Biochemist: The target is an ASCH domain-containing protein from Weeksella virosa.

Target sequence: MQTRNLLLPIKQEYYDQILAGTKKIETREVTYENMLTYCDADCDYIYTYDDGNIIPREYDTVTFMAKDREQMVVKVDKIKVFMLLDEETNKYEMKQDEYGLDYYPTVAEIHLAGIISK

Starting minibinder: VTVREILDSEDDAIADGLSRREMRRLAREFVRERVAEAGSALTRRELGRYASEALFAAMFMPPRSFARALRRINREFQAHLRRRRQ

Predicted complex (target, then binder):
Amino acid sequence: MQTRNLLLPIKQEYYDQILAGTKKIETREVTYENMLTYCDADCDYIYTYDDGNIIPREYDTVTFMAKDREQMVVKVDKIKVFMLLDEETNKYEMKQDEYGLDYYPTVAEIHLAGIISK
Amino acid sequence: VTVREILDSEDDAIADGLSRREMRRLAREFVRERVAEAGSALTRRELGRYASEALFAAMFMPPRSFARALRRINREFQAHLRRRRQ
Repeated sequence: MQTRNLLLPIKQEYYDQILAGTKKIETREVTYENMLTYCDADCDYIYTYDDGNIIPREYDTVTFMAKDREQMVVKVDKIKVFMLLDEETNKYEMKQDEYGLDYYPTVAEIHLAGIISK
Repeated sequence: VTVREILDSEDDAIADGLSRREMRRLAREFVRERVAEAGSALTRRELGRYASEALFAAMFMPPRSFARALRRINREFQAHLRRRRQ
């Protein structure tokens, strides 16, 4: 069994918040470019908009890289991937991408546990 | 509905009724066919970008947007392949 590590660039401000323990969840928008980083697209599990059942990829640790900072390895508690709800309508938000196509905005929440190394 | 039918059609309604699972299967077929068509002309990284885009569309777009996205991705893929072979 091998340790699965996610390597992420991050702004110094958020790096410092994670190091200080005041930021416990790192949130990333799921995009054309990064969806395979966060989502298990090979899973045979049924995905539907209505059940919101998106199977995240699993990682044991995340390594944050920021300008003028040493790499920081943090243990991952869990990753949650979900489509955003419009709180007023209780329906999934829909936006248009850069090509004018409708899509459902989706985020990946990386729930952080203890810092392993600085 | 097949990948070829989606790519050859101008009618977005051809995708109506597709489930999320069916769209994922179609996206995988789309990718497999493009990889085979490219052979060694495109790198693994370049092909991986098209795969990521097709799967994004399959997972996070309604069916009509998915059909349009596959057509766009295919157009970009074909233009890319054409440039590489020149």

Structural biologist: Every structure and binding outcome here is predicted from a model of the interface, not measured.

Biochemist: The first mutant combines P62Y and R72M. The binder's loop residue Pro62 touches target Asp102 and Tyr104, and its Arg72 hydrogen-bonds to target Tyr99. What happens?

Structural biologist: It scores far below the start. Tyr62 adds contacts with target Met94 and Tyr103, while Met72 loses the hydrogen bond. Removing proline may loosen the loop, though either substitution could be responsible.

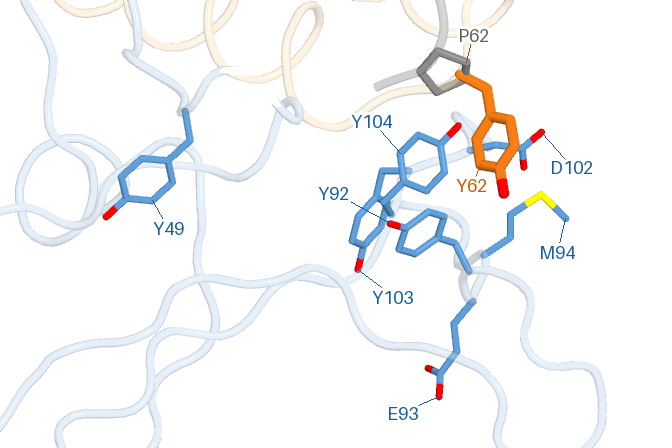
P62Y near target Met94, Asp102, Tyr103 and Tyr104, with the old side chain gray, the new one orange and target residues blue. The close-ups each come from a single predicted structure, whose polar contacts are dashed; the text follows the consensus of the predictions, so the two can differ.

Biochemist: And R20F with F56Y? Arg20 has no lasting contact; Phe56, in helix 3, meets target Val30, Thr31, Tyr32, Met35 and Tyr103.

Structural biologist: Computed binding holds about level, so neither is kept. Phe20 reaches target Tyr104, while Tyr56 loses Val30 and Tyr103. These effects may cancel.

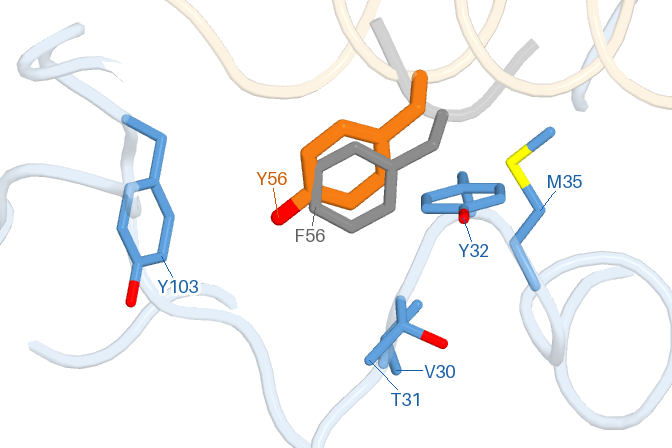
F56Y beside target Thr31, Tyr32 and Met35.

Biochemist: What about F56Y with E53Y and S65W? Glu53 rests against target Tyr32, and Ser65 hydrogen-bonds to the target's Asp102 backbone.

Structural biologist: Computed binding goes down sharply, and the binder cannot be placed reliably. Since Tyr56 was tolerated before, I suspect crowding from the other bulky rings.

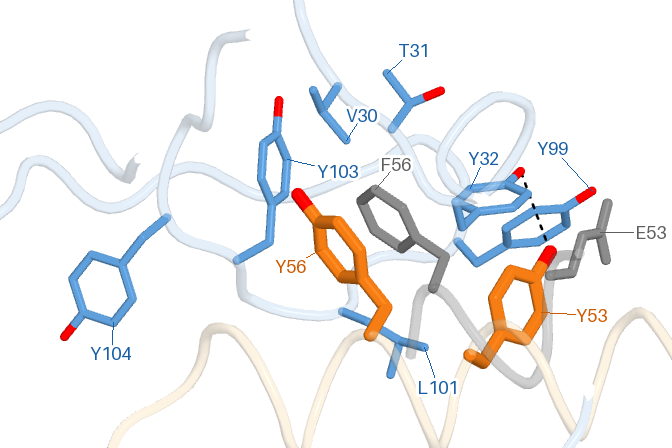
F56Y and E53Y near target Tyr32 and Tyr103.

Biochemist: Next come R25E in helix 2, and I73T and Q78R in helix 4. None of these positions makes steady target contact.

Structural biologist: This mutant scores above the start and becomes the current lead. The new residues also stay off the target, and binder Arg72 loses its hydrogen bond, so contacts don't explain the gain.

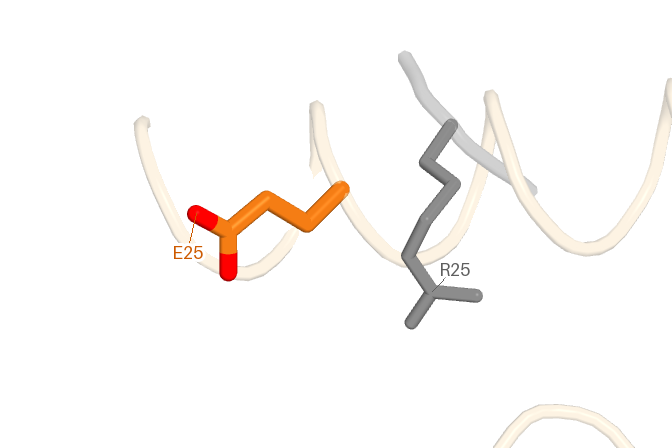
R25E, with no target residue close enough to draw.

Biochemist: How about R24V, S52Y and L55R? Arg24 hydrogen-bonds to target Tyr45, Thr48 and the Ile46 backbone. Ser52 touches target Tyr32, and Leu55 target Met35 and Asp44.

Structural biologist: They are predicted to diminish binding greatly. Val24 loses those hydrogen bonds, Tyr52 spreads onto target Met35 and Leu36, and Arg55 turns toward the target's Asp42 and Cys43 backbone. Losing both polar anchoring and leucine's hydrophobic contact probably hurts.

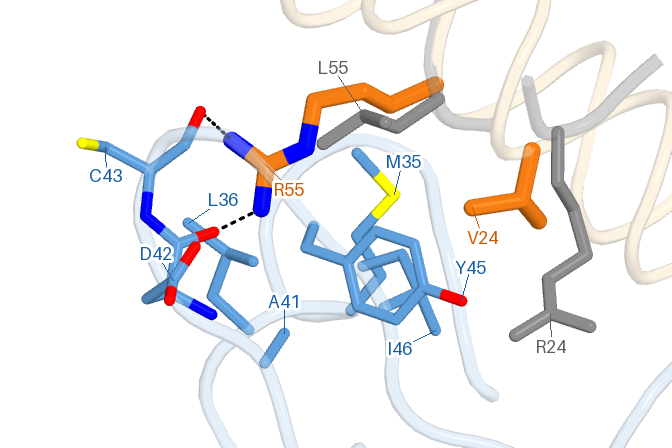
L55R and R24V around target Met35, Cys43, Tyr45 and Ile46.

Biochemist: And V31A with P62L? Binder Val31 touches target Asp44; Pro62 still meets target Asp102 and Tyr104.

Structural biologist: The pair scores far below the current lead. Ala31 only grazes the target, Leu62 trades Asp102 for Met94, and binder Arg24 lets go of target Tyr45 and Ile46. Both interface edges seem disturbed.

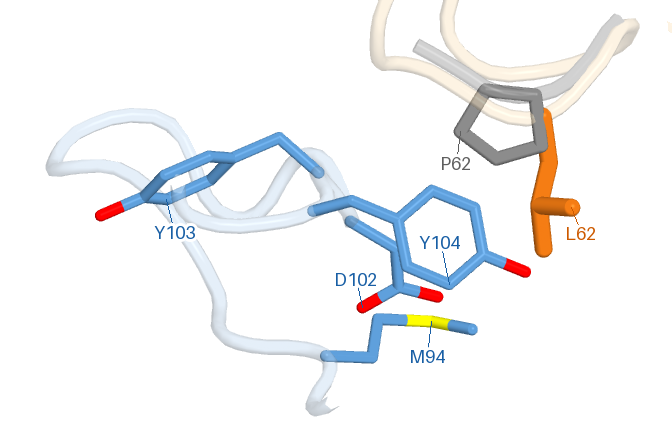
P62L near target Met94, Asp102 and Tyr104.

Biochemist: What of R24Q and S52A? Arg24 bonds to the target's Tyr45, Ile46 and Thr48, and Ser52 lies against its Tyr32.

Structural biologist: Computed binding goes up, making this the current lead. Gln24 keeps the Ile46 backbone bond and nestles against Tyr45 and Ile46; helix-friendly Ala52 retains Tyr32. Binder Phe60 gains target Met35, Ile46 and Met83, suggesting that the smaller pair lets it seat more snugly.

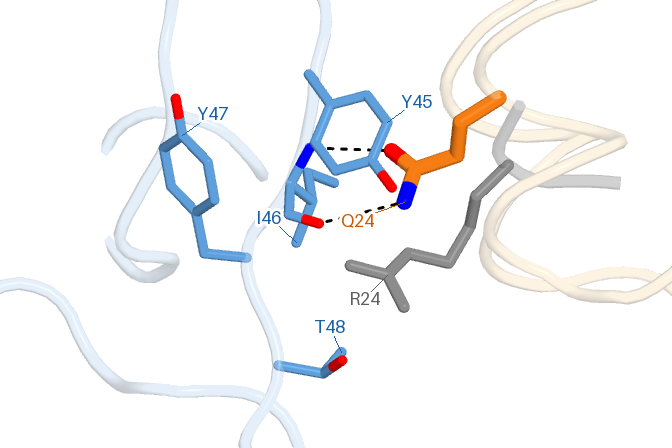
R24Q beside target Tyr45, Ile46 and Thr48.

Biochemist: Now L55V, R72W and E76Q. Leu55 contacts target Met35, Asp44 and Ile46. Arg72 touches target Tyr99 and forms a salt bridge with target Asp97; Glu76 has no steady partner.

Structural biologist: It scores about even, so the current lead stays. Val55 keeps leucine's contacts and adds Tyr45, Trp72 disengages, and Gln76 remains free. New salt bridges from binder Arg28 and Arg32 may compensate for Arg72.

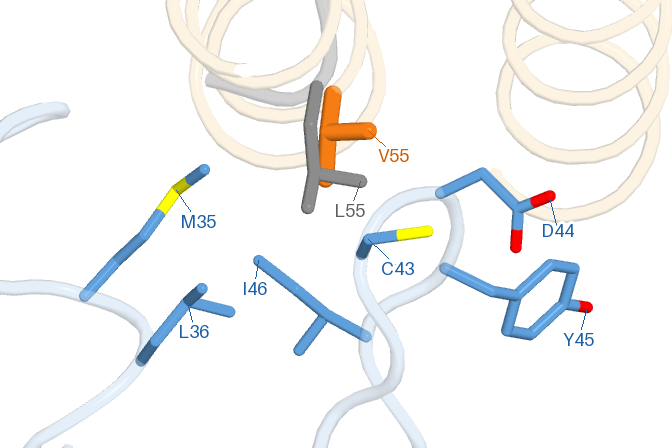
L55V near target Met35, Asp44, Tyr45 and Ile46.

Biochemist: And R44E with H80L, at binder positions lacking steady contact?

Structural biologist: Computed binding is essentially unchanged, and neither is retained. Both new side chains stay clear of the target, which probably explains it.

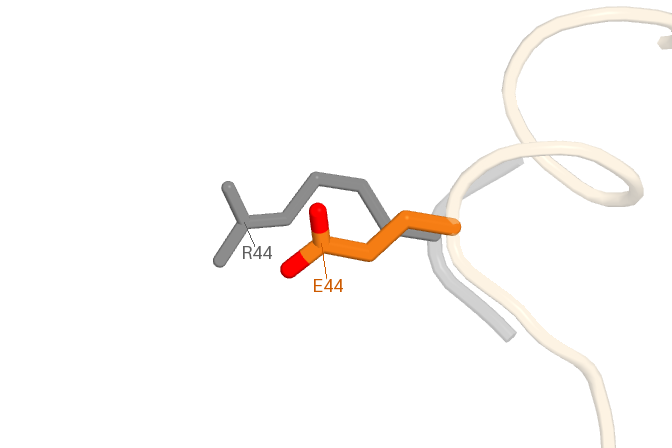
R44E, with no target residue within drawing range.

Biochemist: What about Q24H and R28L? Gln24 holds target Tyr45 and Ile46, while Arg28 touches Tyr45 and forms a salt bridge with target Asp44.

Structural biologist: This mutant scores far below the current lead. His24 retains only Tyr45, and Leu28 just brushes Asp44. Losing the backbone hydrogen bond and the charge pair likely unfastens helix 2.

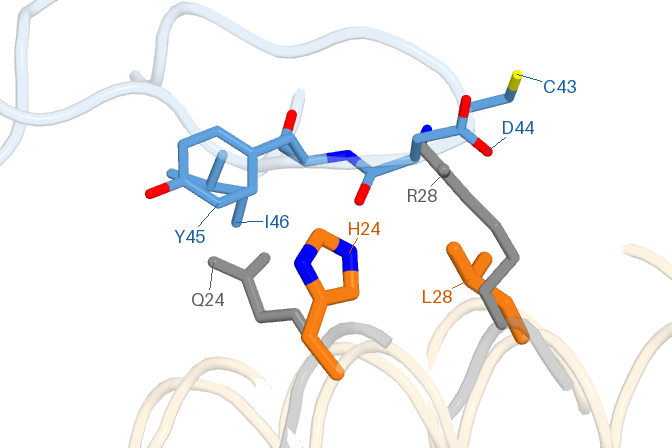
Q24H and R28L facing target Asp44, Tyr45 and Ile46.

Biochemist: Next are R28K, M61H and P62V. Arg28 pairs with target Asp44, Met61 lies against target Leu101 and Tyr103, and Pro62 meets target Asp102 and Tyr104.

Structural biologist: Computed binding goes down. His61 hydrogen-bonds to target Asp97 and Val62 to the Asp102 backbone, but Lys28 loses the salt bridge and Tyr45. Those losses, or a floppier loop, may outweigh the gains.

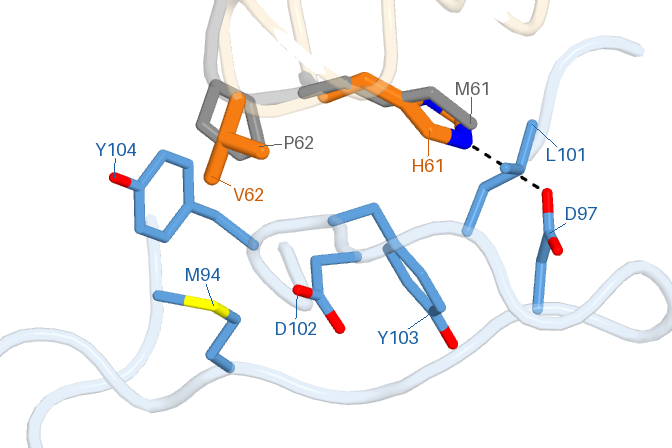
M61H and P62V near target Asp97, Leu101, Asp102 and Tyr104.

Biochemist: And Q24R, S65D and R78Q, which include two reversions? Gln24 and Ser65 bond to the target backbone at Ile46 and Asp102, respectively; Arg78 has no steady contact.

Structural biologist: They are predicted to diminish binding substantially. Arg24 regains its hydrogen bonds and Gln78 stays free, but binder Phe60 loses target Met35, Ile46 and Met83. Asp65 keeps its backbone bond yet puts negative charge beside Asp102, so repulsion may contribute too.

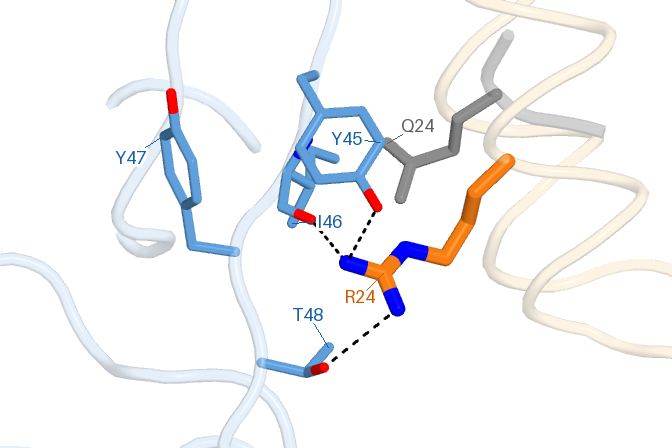
Q24R beside target Tyr45, Ile46 and Thr48.

Biochemist: How do L55Y, F56Y and F60L fare? Leu55 and Phe56 flank target Met35. Phe60 contacts target Val30, Met35, Ile46, Ile54, Met83 and Thr106, and bonds backbone to backbone with Tyr104.

Structural biologist: The mutant scores below the current lead. Tyr56 preserves its contacts, but Tyr55 leaves Met35 for the target's Asp42 and Tyr45 backbone. Leu60 keeps only Thr106 and the backbone bond, probably underfilling the hydrophobic pocket.

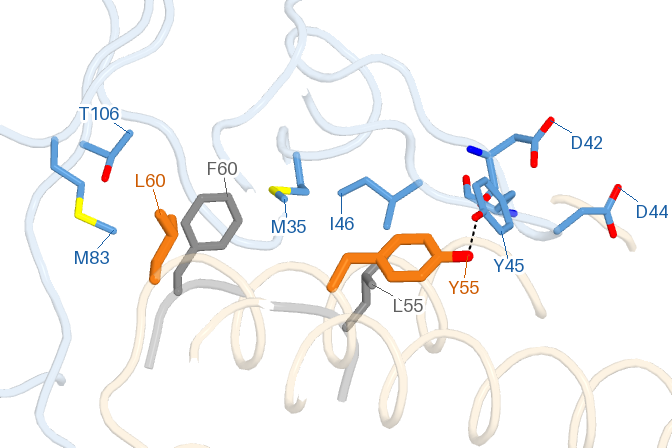
F60L and L55Y around target Met35, Tyr45, Ile46 and Thr106.

Biochemist: What about F56L, M59L and F60Y? Phe56 covers target Thr31, Tyr32 and Met35, Met59 touches target Ile46 and Ile54, and Phe60 fills that pocket.

Structural biologist: Computed binding goes down steeply, with no trustworthy placement of the binder. Burying a tyrosine hydroxyl while reshaping its neighbors could spoil the fit, but there are no contacts to confirm that.

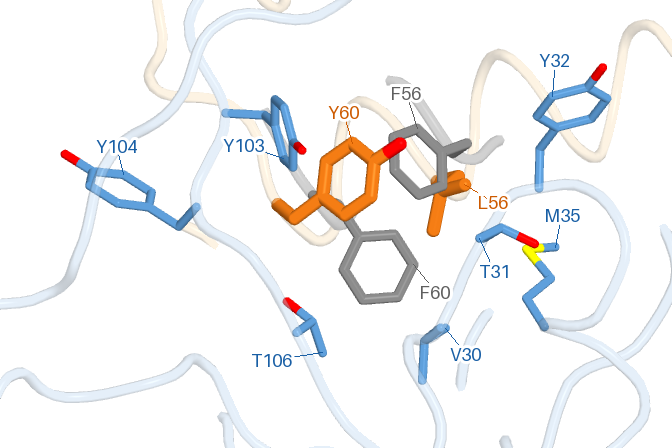
F60Y and F56L near target Val30, Tyr32, Met35 and Thr106.

Biochemist: And R32N, P62A and S65N? Binder Arg32 has no steady contact, while Pro62 and Ser65 both engage target Asp102.

Structural biologist: This one scores far below the current lead. Asn32 stays free, Ala62 only skims target Tyr104, and Asn65 loses the backbone hydrogen bond. The grip around the loop apparently slackens.

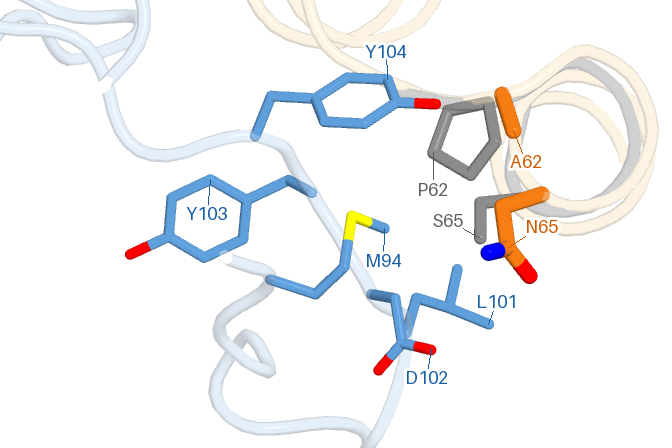
P62A and S65N near target Leu101, Asp102 and Tyr104.

Biochemist: What of M23L and R83E? Neither binder position engages the target steadily.

Structural biologist: Predicted binding stays about the same, and the current lead stands. Neither replacement engages it either, so the interface probably feels little difference.

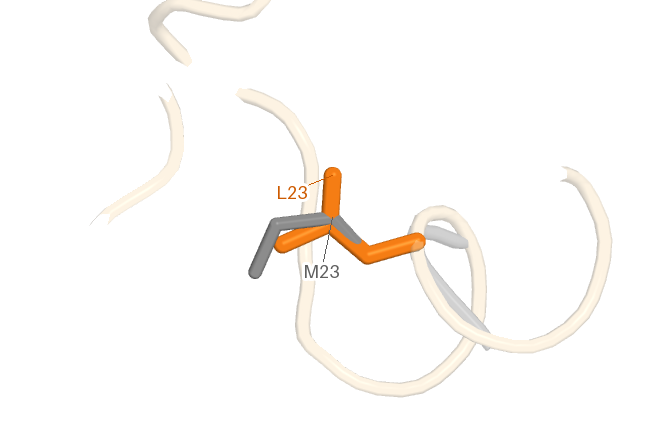
M23L, with no target residue near enough to show.

Biochemist: And R21E with T43S? Binder Arg21 grazes target Tyr45; Thr43 has no lasting contact.

Structural biologist: It scores level with the current lead and isn't kept. Glu21 likewise grazes Tyr45 and Ser43 stays free, suggesting both positions are peripheral.

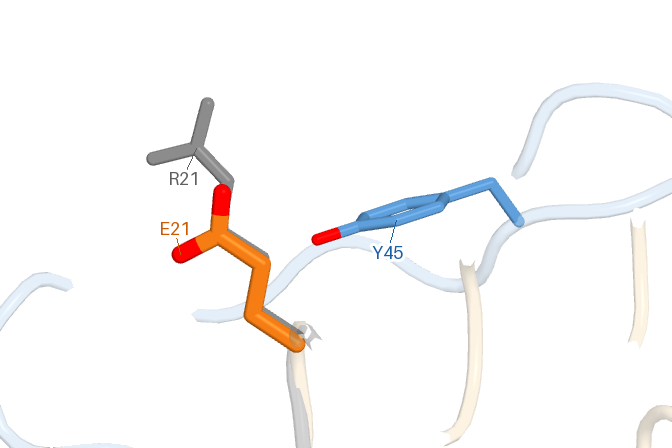
R21E near target Tyr45.

Biochemist: Which design is best overall?

Structural biologist: The one carrying R24Q, R25E, S52A, I73T and Q78R. It scores far above the start, with a confidently modelled interface.

Final sequence: VTVREILDSEDDAIADGLSRREMQELAREFVRERVAEAGSALTRRELGRYAAEALFAAMFMPPRSFARALRRTNREFRAHLRRRRQ

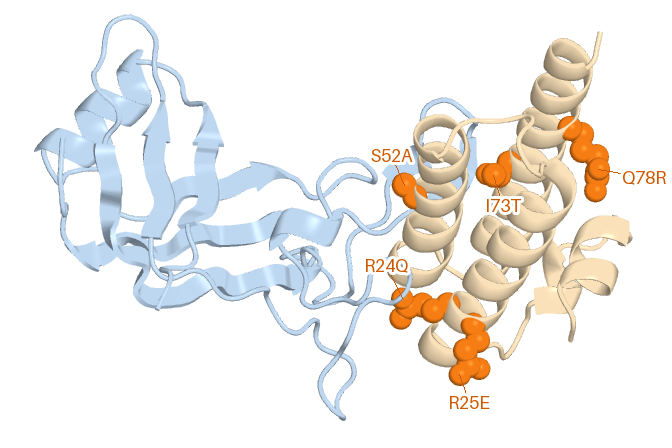
The final complex, with the target pale blue, the binder pale orange and side chains that differ from the start as orange spheres.

Biochemist: So what does this target want?

Structural biologist: The predictions favor a hydrophobic center on binder helix 3: Phe60 in the pocket around target Met35, Ile46 and Met83, Met59 alongside, an aromatic ring at 56, leucine or valine at 55, and a small residue at 52.

At one edge, they favor binder Gln24 bonding to the target's Ile46 backbone and Arg28 pairing with its Asp44. At the other, they favor binder Met61, Pro62 and Ser65 against target Leu101 through Tyr104. Binder Arg72 seems more dispensable.

They disfavor replacing Pro62 or Phe60, large side chains at 55, and bulk or negative charge at 65. Because substitutions always come in groups here, each individual preference remains an inference.